# Side-chain changes in a nanobody designed against a phosphopantetheine binding protein

The target was a phosphopantetheine binding protein from the Terrabacteria group.

Target sequence: MRDQTVVDVVFEEWRSALGAEHPAEDDDFFAAGGDSQLALQMVSRIERRLDIRFPLEVLFIEGTLGSVLNACEERVSA

Starting nanobody, numbered sequentially along the chain: QVQLVESGGGLVQAGGSLRLSCAASGSVGIILFMGWYRQAPGKQRELVAAILATGTIHYADSVKGRFTLSRDNAKNTVYLQMNSLKPEDTAVYYCNVIALRRYWGQGTQVTVSS

The two are predicted to dock like this:
Amino acid sequence: MRDQTVVDVVFEEWRSALGAEHPAEDDDFFAAGGDSQLALQMVSRIERRLDIRFPLEVLFIEGTLGSVLNACEERVSA
Amino acid sequence: QVQLVESGGGLVQAGGSLRLSCAASGSVGIILFMGWYRQAPGKQRELVAAILATGTIHYADSVKGRFTLSRDNAKNTVYLQMNSLKPEDTAVYYCNVIALRRYWGQGTQVTVSS
Repeated sequence: MRDQTVVDVVFEEWRSALGAEHPAEDDDFFAAGGDSQLALQMVSRIERRLDIRFPLEVLFIEGTLGSVLNACEERVSA
Repeated sequence: QVQLVESGGGLVQAGGSLRLSCAASGSVGIILFMGWYRQAPGKQRELVAAILATGTIHYADSVKGRFTLSRDNAKNTVYLQMNSLKPEDTAVYYCNVIALRRYWGQGTQVTVSS
């Protein structure tokens, strides 16, 4: 079961960065038209809104919306 | 515009070694991520090894202790030293670079015979 606050923030920022209206968890950030500037801006906004330090390598290695959600949920726990 | 030049693949017997190289050229800028993925027939592409701009290196569990990634920053080049090769390592190996965008090499075949 996903944390709804994380879902709301991450989906909103993903949609804003990529212009995707209906993102799916297996969507890849760079394959969907993202670039490194958009990635860094999106991550910065997610970090501020969730008060976490996001592991940027997740986006580079895995790159999917689901992987971003998982990483954020792990970091929000405390 | 970024071009990736891969080399070093081929056919080798189990237990053998190969060294892959990938050089990024053109308007590369700052490289945030550089390394190797592989894809065997019928399987999903998986990370093998990569180095981040921070210098941190990630390895897949299946290759730790056998493969070593190194980088020559002056040449924007990474090398993958593959030792103790197994038939399970047979795949097309793709260089991958993230700078402004994500770039993929054309792939190089590595075949490990038993």

All structures and binding outcomes were computed predictions, and experiments might show otherwise.

## 1. Ile98Val

Relative to the starting design, the first parent sequence, Ile98Val was predicted to bind less well. Ile98, in the binder's CDR3 loop, had rested against target Phe30 and Phe60. Valine is shorter by one carbon and may have filled that space less completely, but the candidate could not be placed reliably on the target. The change was discarded.

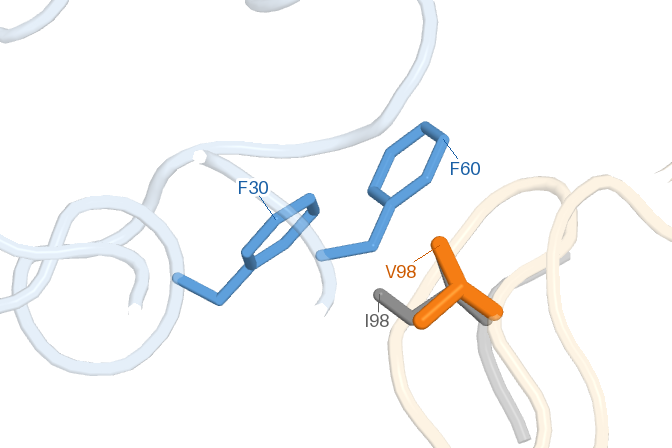
Ile98Val beside target Phe30 and Phe60, with the old side chain in gray, the new one in orange and target residues in blue. Only one of the repeated predictions is pictured each time, with dashes for its possible hydrogen bonds; some don't hold up in repeat predictions, and the text doesn't count them.

## 2. Leu100Val

Checked in silico, Leu100Val appeared to make little difference. In CDR3, Leu100 had touched target Asp35 and hydrogen-bonded through its backbone to target Ser36. Valine kept only the bond between the two backbones, which suggested that this bond mattered more than the reach of the side chain. The parent sequence was retained.

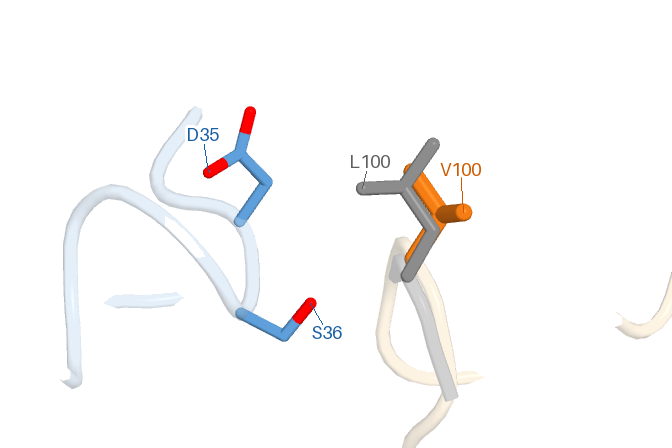
Leu100Val with target Asp35 and Ser36.

## 3. Arg102Glu

What Arg102Glu produced was far weaker predicted binding. Arg102 of CDR3 had lain against target Phe30 and hydrogen-bonded to the backbone of target Phe60. Glutamate reverses the charge, shortens the side chain and cannot donate that bond, any of which could have contributed. No dependable complex emerged, and arginine stayed.

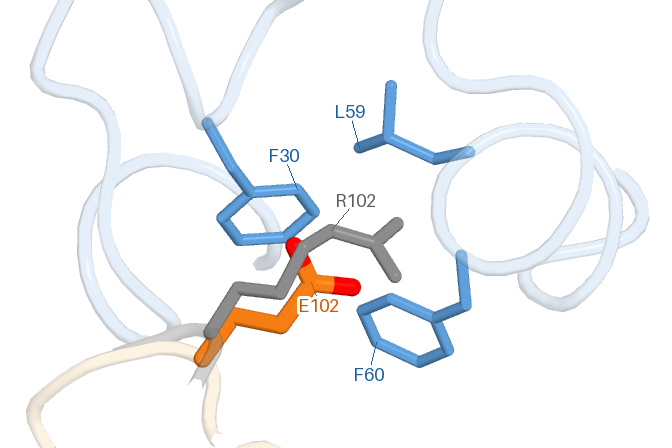
Arg102Glu with target Phe30, Leu59 and Phe60.

## 4. Leu52Thr/Ile98Thr/Arg101Leu

The computed verdict on Leu52Thr/Ile98Thr/Arg101Leu was that binding worsened greatly. In the parent sequence, Leu52 of CDR2 met target Glu57, Ile98 met target Phe30 and Phe60, and Arg101 of CDR3 only grazed target Asp35. A polar threonine beside the aromatic rings was a plausible liability, but the three changes could not be separated and the new contacts were uncertain. None was kept.

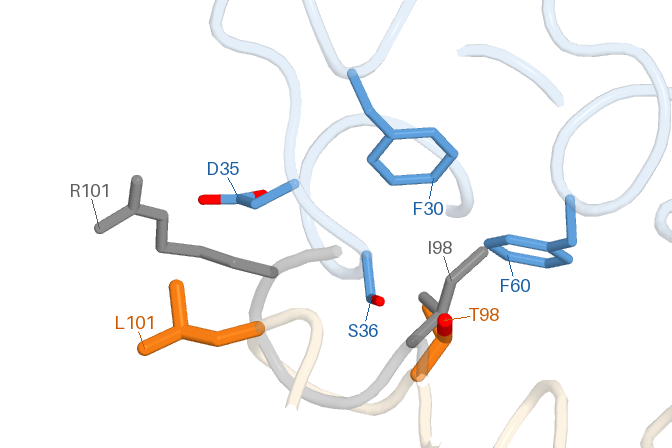
Ile98Thr/Arg101Leu with target Phe30, Asp35, Ser36 and Phe60.

## 5. Arg102Gln

Against the parent sequence, Arg102Gln was predicted to be far worse. The binder's arginine had engaged target Phe30 and the Phe60 backbone, whereas the glutamine candidate had no well-defined binding position and was dropped. Because glutamine is neutral, an added negative charge could not explain both losses at this site. Length, positive charge or both seemed to be required.

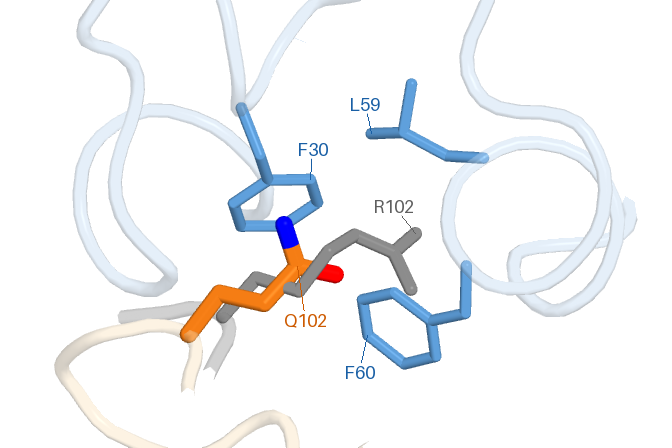
Arg102Gln superimposed on the parent's pose, with target Phe30, Leu59 and Phe60.

## 6. Leu32Tyr/Arg101His/Arg102Lys

Evaluated computationally, Leu32Tyr/Arg101His/Arg102Lys looked like an improvement, and it became the parent sequence. In CDR1, Leu32 had reached only target Phe60, while the larger tyrosine also covered target Ser36 and Leu40. Binder His101, like the arginine before it, scarcely reached target Asp35. Binder Lys102 stayed against target Phe30 but lacked arginine's hydrogen bond to the target Phe60 backbone, and framework Tyr37 also lost its bond to that backbone.

The broader reach of tyrosine was a likely source of the gain, although this candidate did not isolate it. The result also implied that a long, positive side chain could serve at position 102 without the hydrogen bond.

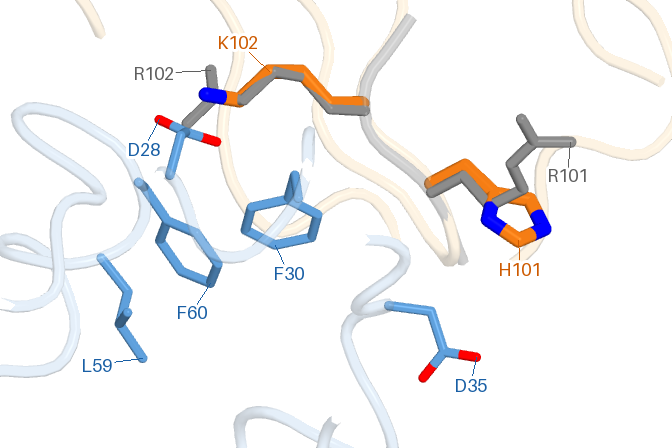
Arg101His/Arg102Lys with target Asp28, Phe30, Asp35, Leu59 and Phe60.

## 7. Phe33Tyr/Ile98Tyr/Leu100Asn

Phe33Tyr/Ile98Tyr/Leu100Asn produced much weaker modelled binding. Phe33 of CDR1 had contacted target Phe60 and Ile61, Ile98 had contacted target Phe30 and Phe60, and Leu100 had lain along target Asp35 and Gln37. All three replacements added polarity, and tyrosine at position 98 may also have crowded the target's rings. No trustworthy structure was available to distinguish these effects, and the candidate was set aside.

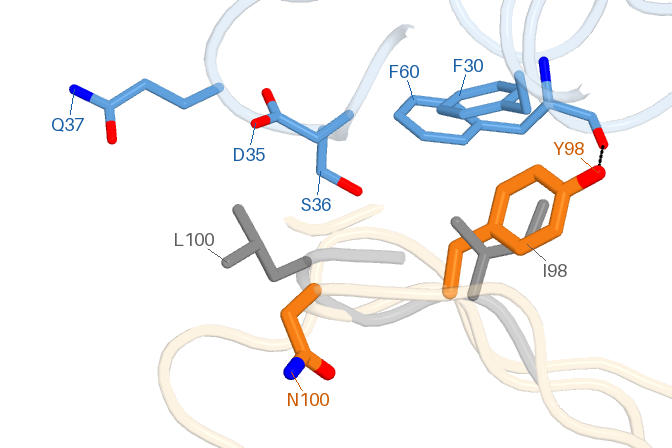
Ile98Tyr/Leu100Asn with target Phe30, Asp35, Ser36, Gln37 and Phe60.

## 8. Ile98Val

For Ile98Val in the new parent sequence, the verdict was that predicted binding held roughly steady. Valine preserved the contacts with target Phe30 and Phe60. Binder Lys102 gained contact with target Phe60 and a hydrogen bond to its backbone, while target Ile61 lost its hydrogen bond from binder Tyr37 and its contact with binder His58. These shifts may have cancelled out. The change was not adopted, but the contrast with candidate 1 indicated that its effect depended on the surrounding sequence.

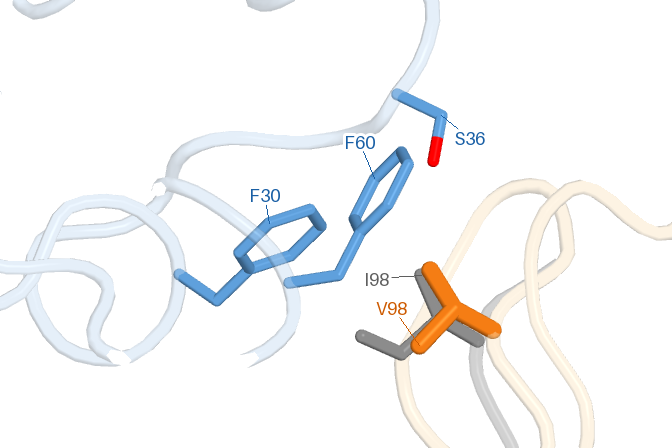
Ile98Val with target Phe30, Ser36 and Phe60.

## 9. Tyr32Lys/Ile98Val/Ala99Thr

Compared with the parent sequence, Tyr32Lys/Ile98Val/Ala99Thr was predicted to bind far less well and was rejected. Its placement on the target was unresolved. Since Ile98Val alone had been tolerated, suspicion fell on the other changes or on the combination. Lysine put a charge where binder Tyr32 had covered target Ser36, Leu40 and Phe60, and threonine added branching at CDR3 Ala99, whose backbone had hydrogen-bonded to target Ser36.

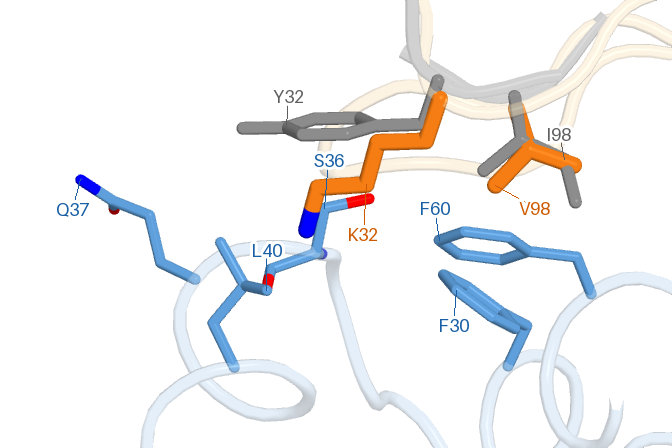
Tyr32Lys/Ile98Val superimposed on the parent's pose, with target Phe30, Ser36, Gln37, Leu40 and Phe60.

## 10. Lys102Ala

Tested in silico, Lys102Ala appeared to be a large step backward. Alanine removed both the positive charge and the long aliphatic stem that had leaned on target Phe30, and no convincing complex was obtained. The outcome agreed with the earlier inference that this position needed a long, basic residue. Lysine was retained.

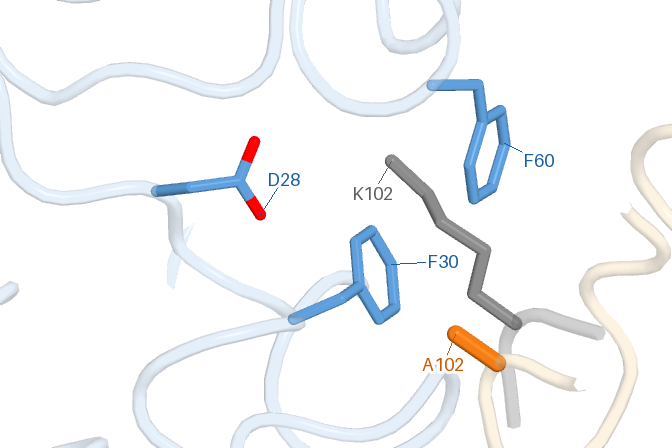
Lys102Ala with target Asp28, Phe30 and Phe60.

## 11. Phe33Val

Phe33Val left predicted binding to the target essentially unaltered. The binder's phenylalanine had touched target Phe60 and Ile61, whereas the smaller valine reached only Phe60. An aromatic ring therefore seemed dispensable at this CDR1 position, at least when the replacement was hydrophobic. The parent sequence did not change.

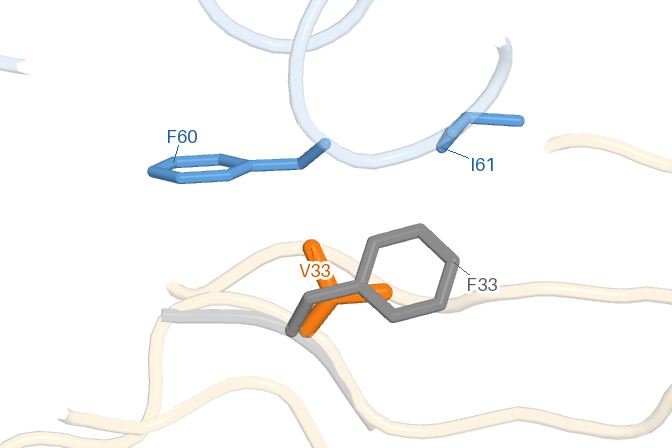
Phe33Val with target Phe60 and Ile61.

## 12. Phe33Met

The computed verdict on Phe33Met was improved binding, and the change was carried forward. Like phenylalanine, methionine contacted both target Phe60 and Ile61. Elsewhere, His58 of CDR2 gained contact with target Glu57, and binder Ile98 lost contact with target Phe30. A flexible hydrophobic chain may have fitted this surface better than a rigid ring while keeping the reach that valine lacked, although the contacts alone did not establish this.

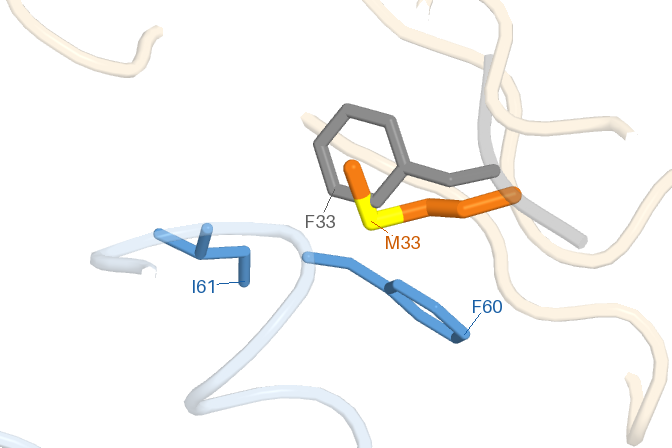
Phe33Met with target Phe60 and Ile61.

## 13. Tyr32Gly/Ile98Ala/Ala99Leu

Set against the updated parent sequence, Tyr32Gly/Ile98Ala/Ala99Leu was predicted to be far worse. It removed the binder ring that had covered target Ser36, Leu40 and Phe60, trimmed a second partner of Phe60, and enlarged the residue at position 99, whose backbone had bonded to Ser36. Lost hydrophobic packing was a reasonable explanation, but the bound arrangement remained uncertain. The changes were discarded.

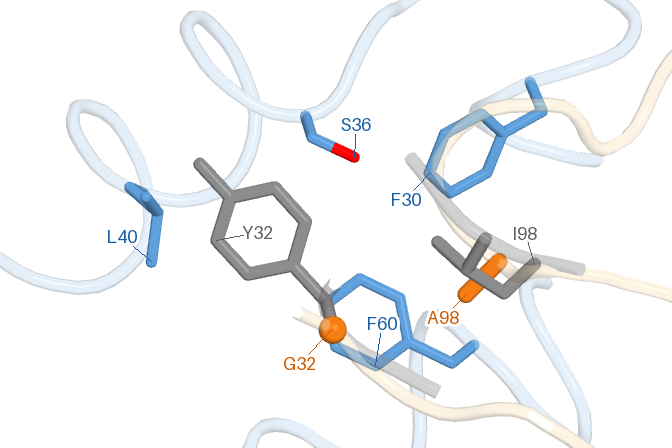
Tyr32Gly/Ile98Ala superimposed on the parent's pose, with target Phe30, Ser36, Leu40 and Phe60.

## 14. Leu100Met

Checked computationally, Leu100Met looked detrimental to binding, so leucine stayed. Methionine preserved the contacts with target Asp35 and Gln37 and the backbone-to-backbone bond with target Ser36. A further hydrogen bond to Ser36 disappeared, as did the contact between binder His58 and target Glu57. Valine had given up the same kind of bond without penalty in candidate 2, so that loss did not readily explain the result.

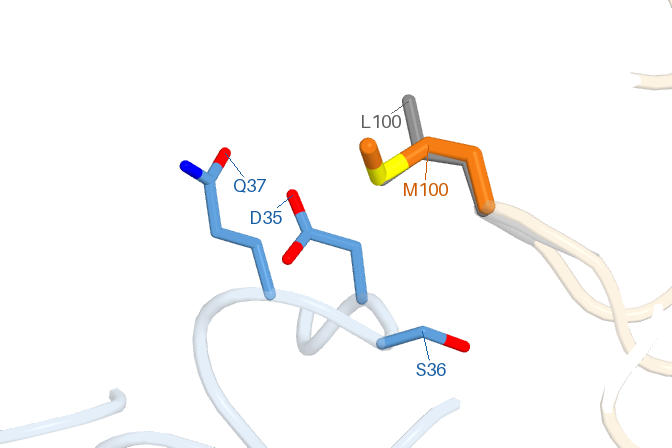
Leu100Met with target Asp35, Ser36 and Gln37.

## 15. Tyr32Ile

What Tyr32Ile produced was a large fall in predicted affinity. Isoleucine still touched target Phe60 but no longer reached target Ser36 or Leu40, much like the original leucine. This single change isolated the importance of binder Tyr32, which was retained. Its long aromatic side chain and polar tip probably suited a surface that combined hydrophobic residues with a serine.

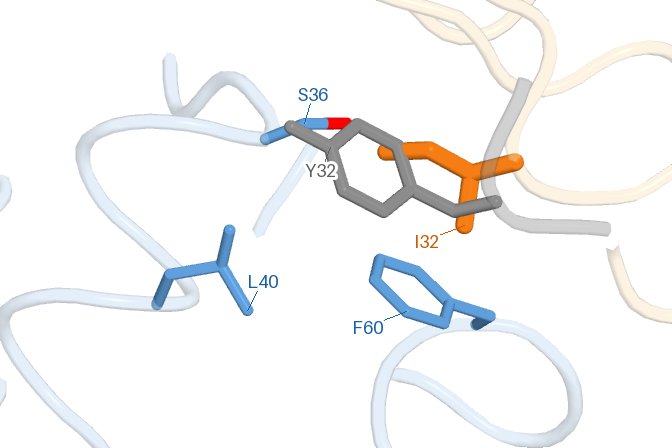
Tyr32Ile with target Ser36, Leu40 and Phe60.

## 16. Ile98Asp/Leu100Tyr/Lys102Thr

The verdict on Ile98Asp/Leu100Tyr/Lys102Thr was that modelled binding worsened sharply. Aspartate introduced a charge where binder Ile98 had met target Phe60, tyrosine added bulk where Leu100 had met target Asp35 and Gln37, and threonine replaced the long basic chain beside target Phe30. Each was a plausible cause, and no reliable geometry was obtained. The candidate was not pursued.

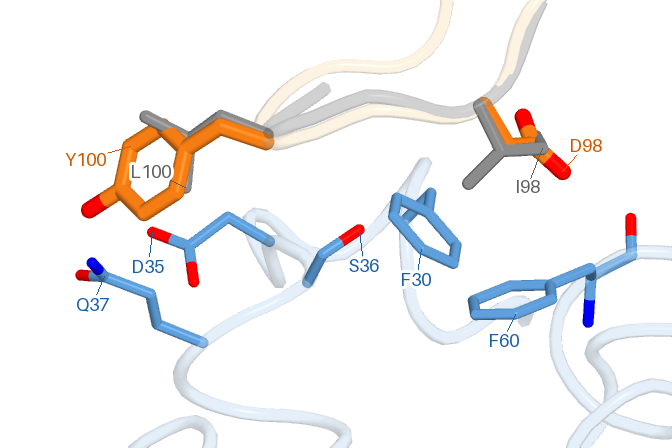
Ile98Asp/Leu100Tyr superimposed on the parent's pose, with target Phe30, Asp35, Ser36, Gln37 and Phe60.

## 17. Ile98Leu/Ala99Leu/Leu100Ile

Relative to the parent sequence, Ile98Leu/Ala99Leu/Leu100Ile was predicted to bind far more weakly and was dropped. Binder Leu98 touched target Phe30 in addition to Phe60, and Leu99 kept the backbone bond to target Ser36. Binder Ile100 retained target Asp35 and the backbone pairing with Ser36, but lost Gln37 and the additional Ser36 bond. These modest differences did not account for so large a decline, although the loop may have been sensitive to side-chain shape.

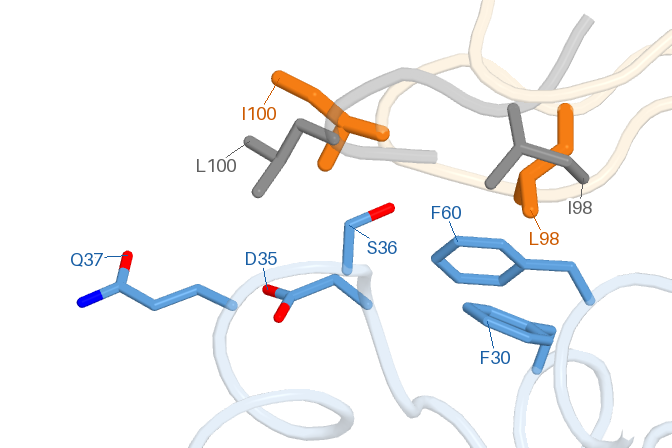
Ile98Leu/Leu100Ile with target Phe30, Asp35, Ser36, Gln37 and Phe60.

## 18. Lys102Glu

Examined in silico, Lys102Glu appeared to impair binding severely. Glutamate still lay against target Phe30, but its negative charge sat close to that of target Asp28. Binder Ile98 regained target Phe30, while binder Met33 and His58 lost target Ile61 and Glu57, respectively. Repulsion probably contributed, and an acidic neighbour would also help explain why arginine and lysine had outperformed neutral glutamine and alanine. Lysine remained in place.

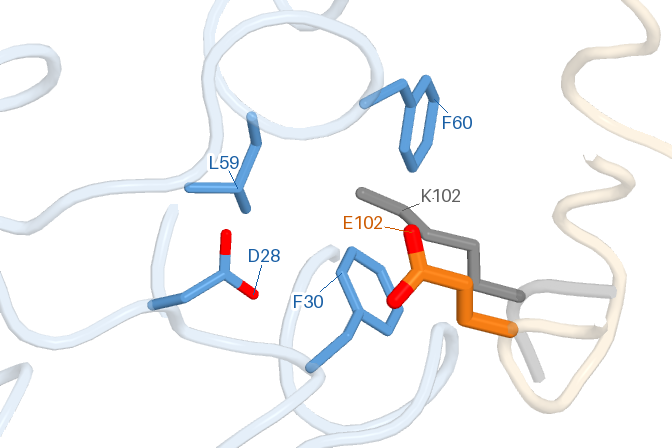
Lys102Glu with target Asp28, Phe30, Leu59 and Phe60.

## 19. Leu52Phe

Leu52Phe produced no appreciable change in predicted binding. The CDR2 leucine had touched only target Glu57, whereas phenylalanine also reached target Phe60 and Ile61. At the same time, binder Met33 parted from Ile61 and binder His58 from Glu57. The larger ring seemed to gain its contacts at its neighbours' expense, and it was not adopted.

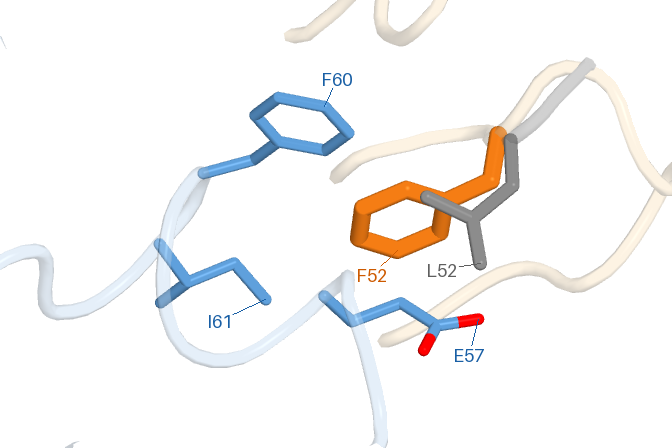
Leu52Phe with target Glu57, Phe60 and Ile61.

## The final design and what the predictions favored

The best design was candidate 12, which carried Leu32Tyr/Phe33Met/Arg101His/Arg102Lys. It was predicted to bind far better than the starting nanobody, with moderate confidence in the modelled interface.

Final sequence: QVQLVESGGGLVQAGGSLRLSCAASGSVGIIYMMGWYRQAPGKQRELVAAILATGTIHYADSVKGRFTLSRDNAKNTVYLQMNSLKPEDTAVYYCNVIALHKYWGQGTQVTVSS

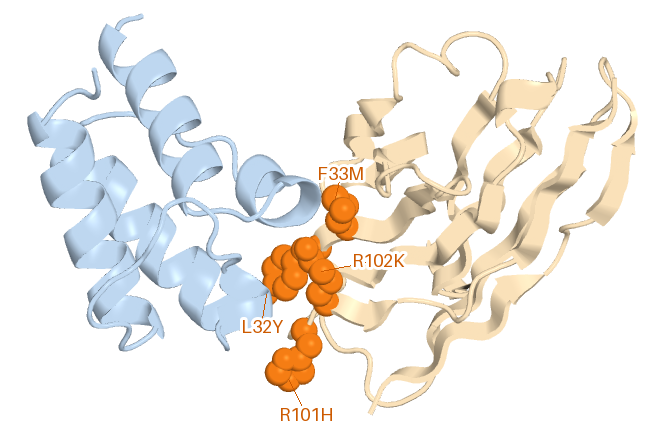
The final complex, with the target in pale blue, the binder in pale orange and the side chains that differ from the start as orange spheres.

The predictions favored a binder that surrounded target Phe60 and Ile61 with hydrophobic side chains. Binder position 32 did best with tyrosine, which extended to target Ser36 and Leu40, and position 33 with flexible methionine. Position 98 suited isoleucine, with valine tolerated in only one of two backgrounds. Framework Tyr37 and Leu47 engaged target Ile61, and CDR2 Leu52 and His58 engaged target Glu57, although of these only Leu52 was varied.

In CDR3, the predictions favored keeping Ala99 and Leu100, whose backbones hydrogen-bonded to target Ser36, and a long, positive side chain at position 102, against target Phe30 and near Asp28. Position 101 made little contact.

The changes most clearly disfavored were acidic or neutral replacements at position 102 and loss of the ring at position 32, with a smaller penalty for methionine at position 100. Every candidate that altered position 98 together with other CDR3 residues was also predicted to bind far worse, even when the replacements were all hydrophobic.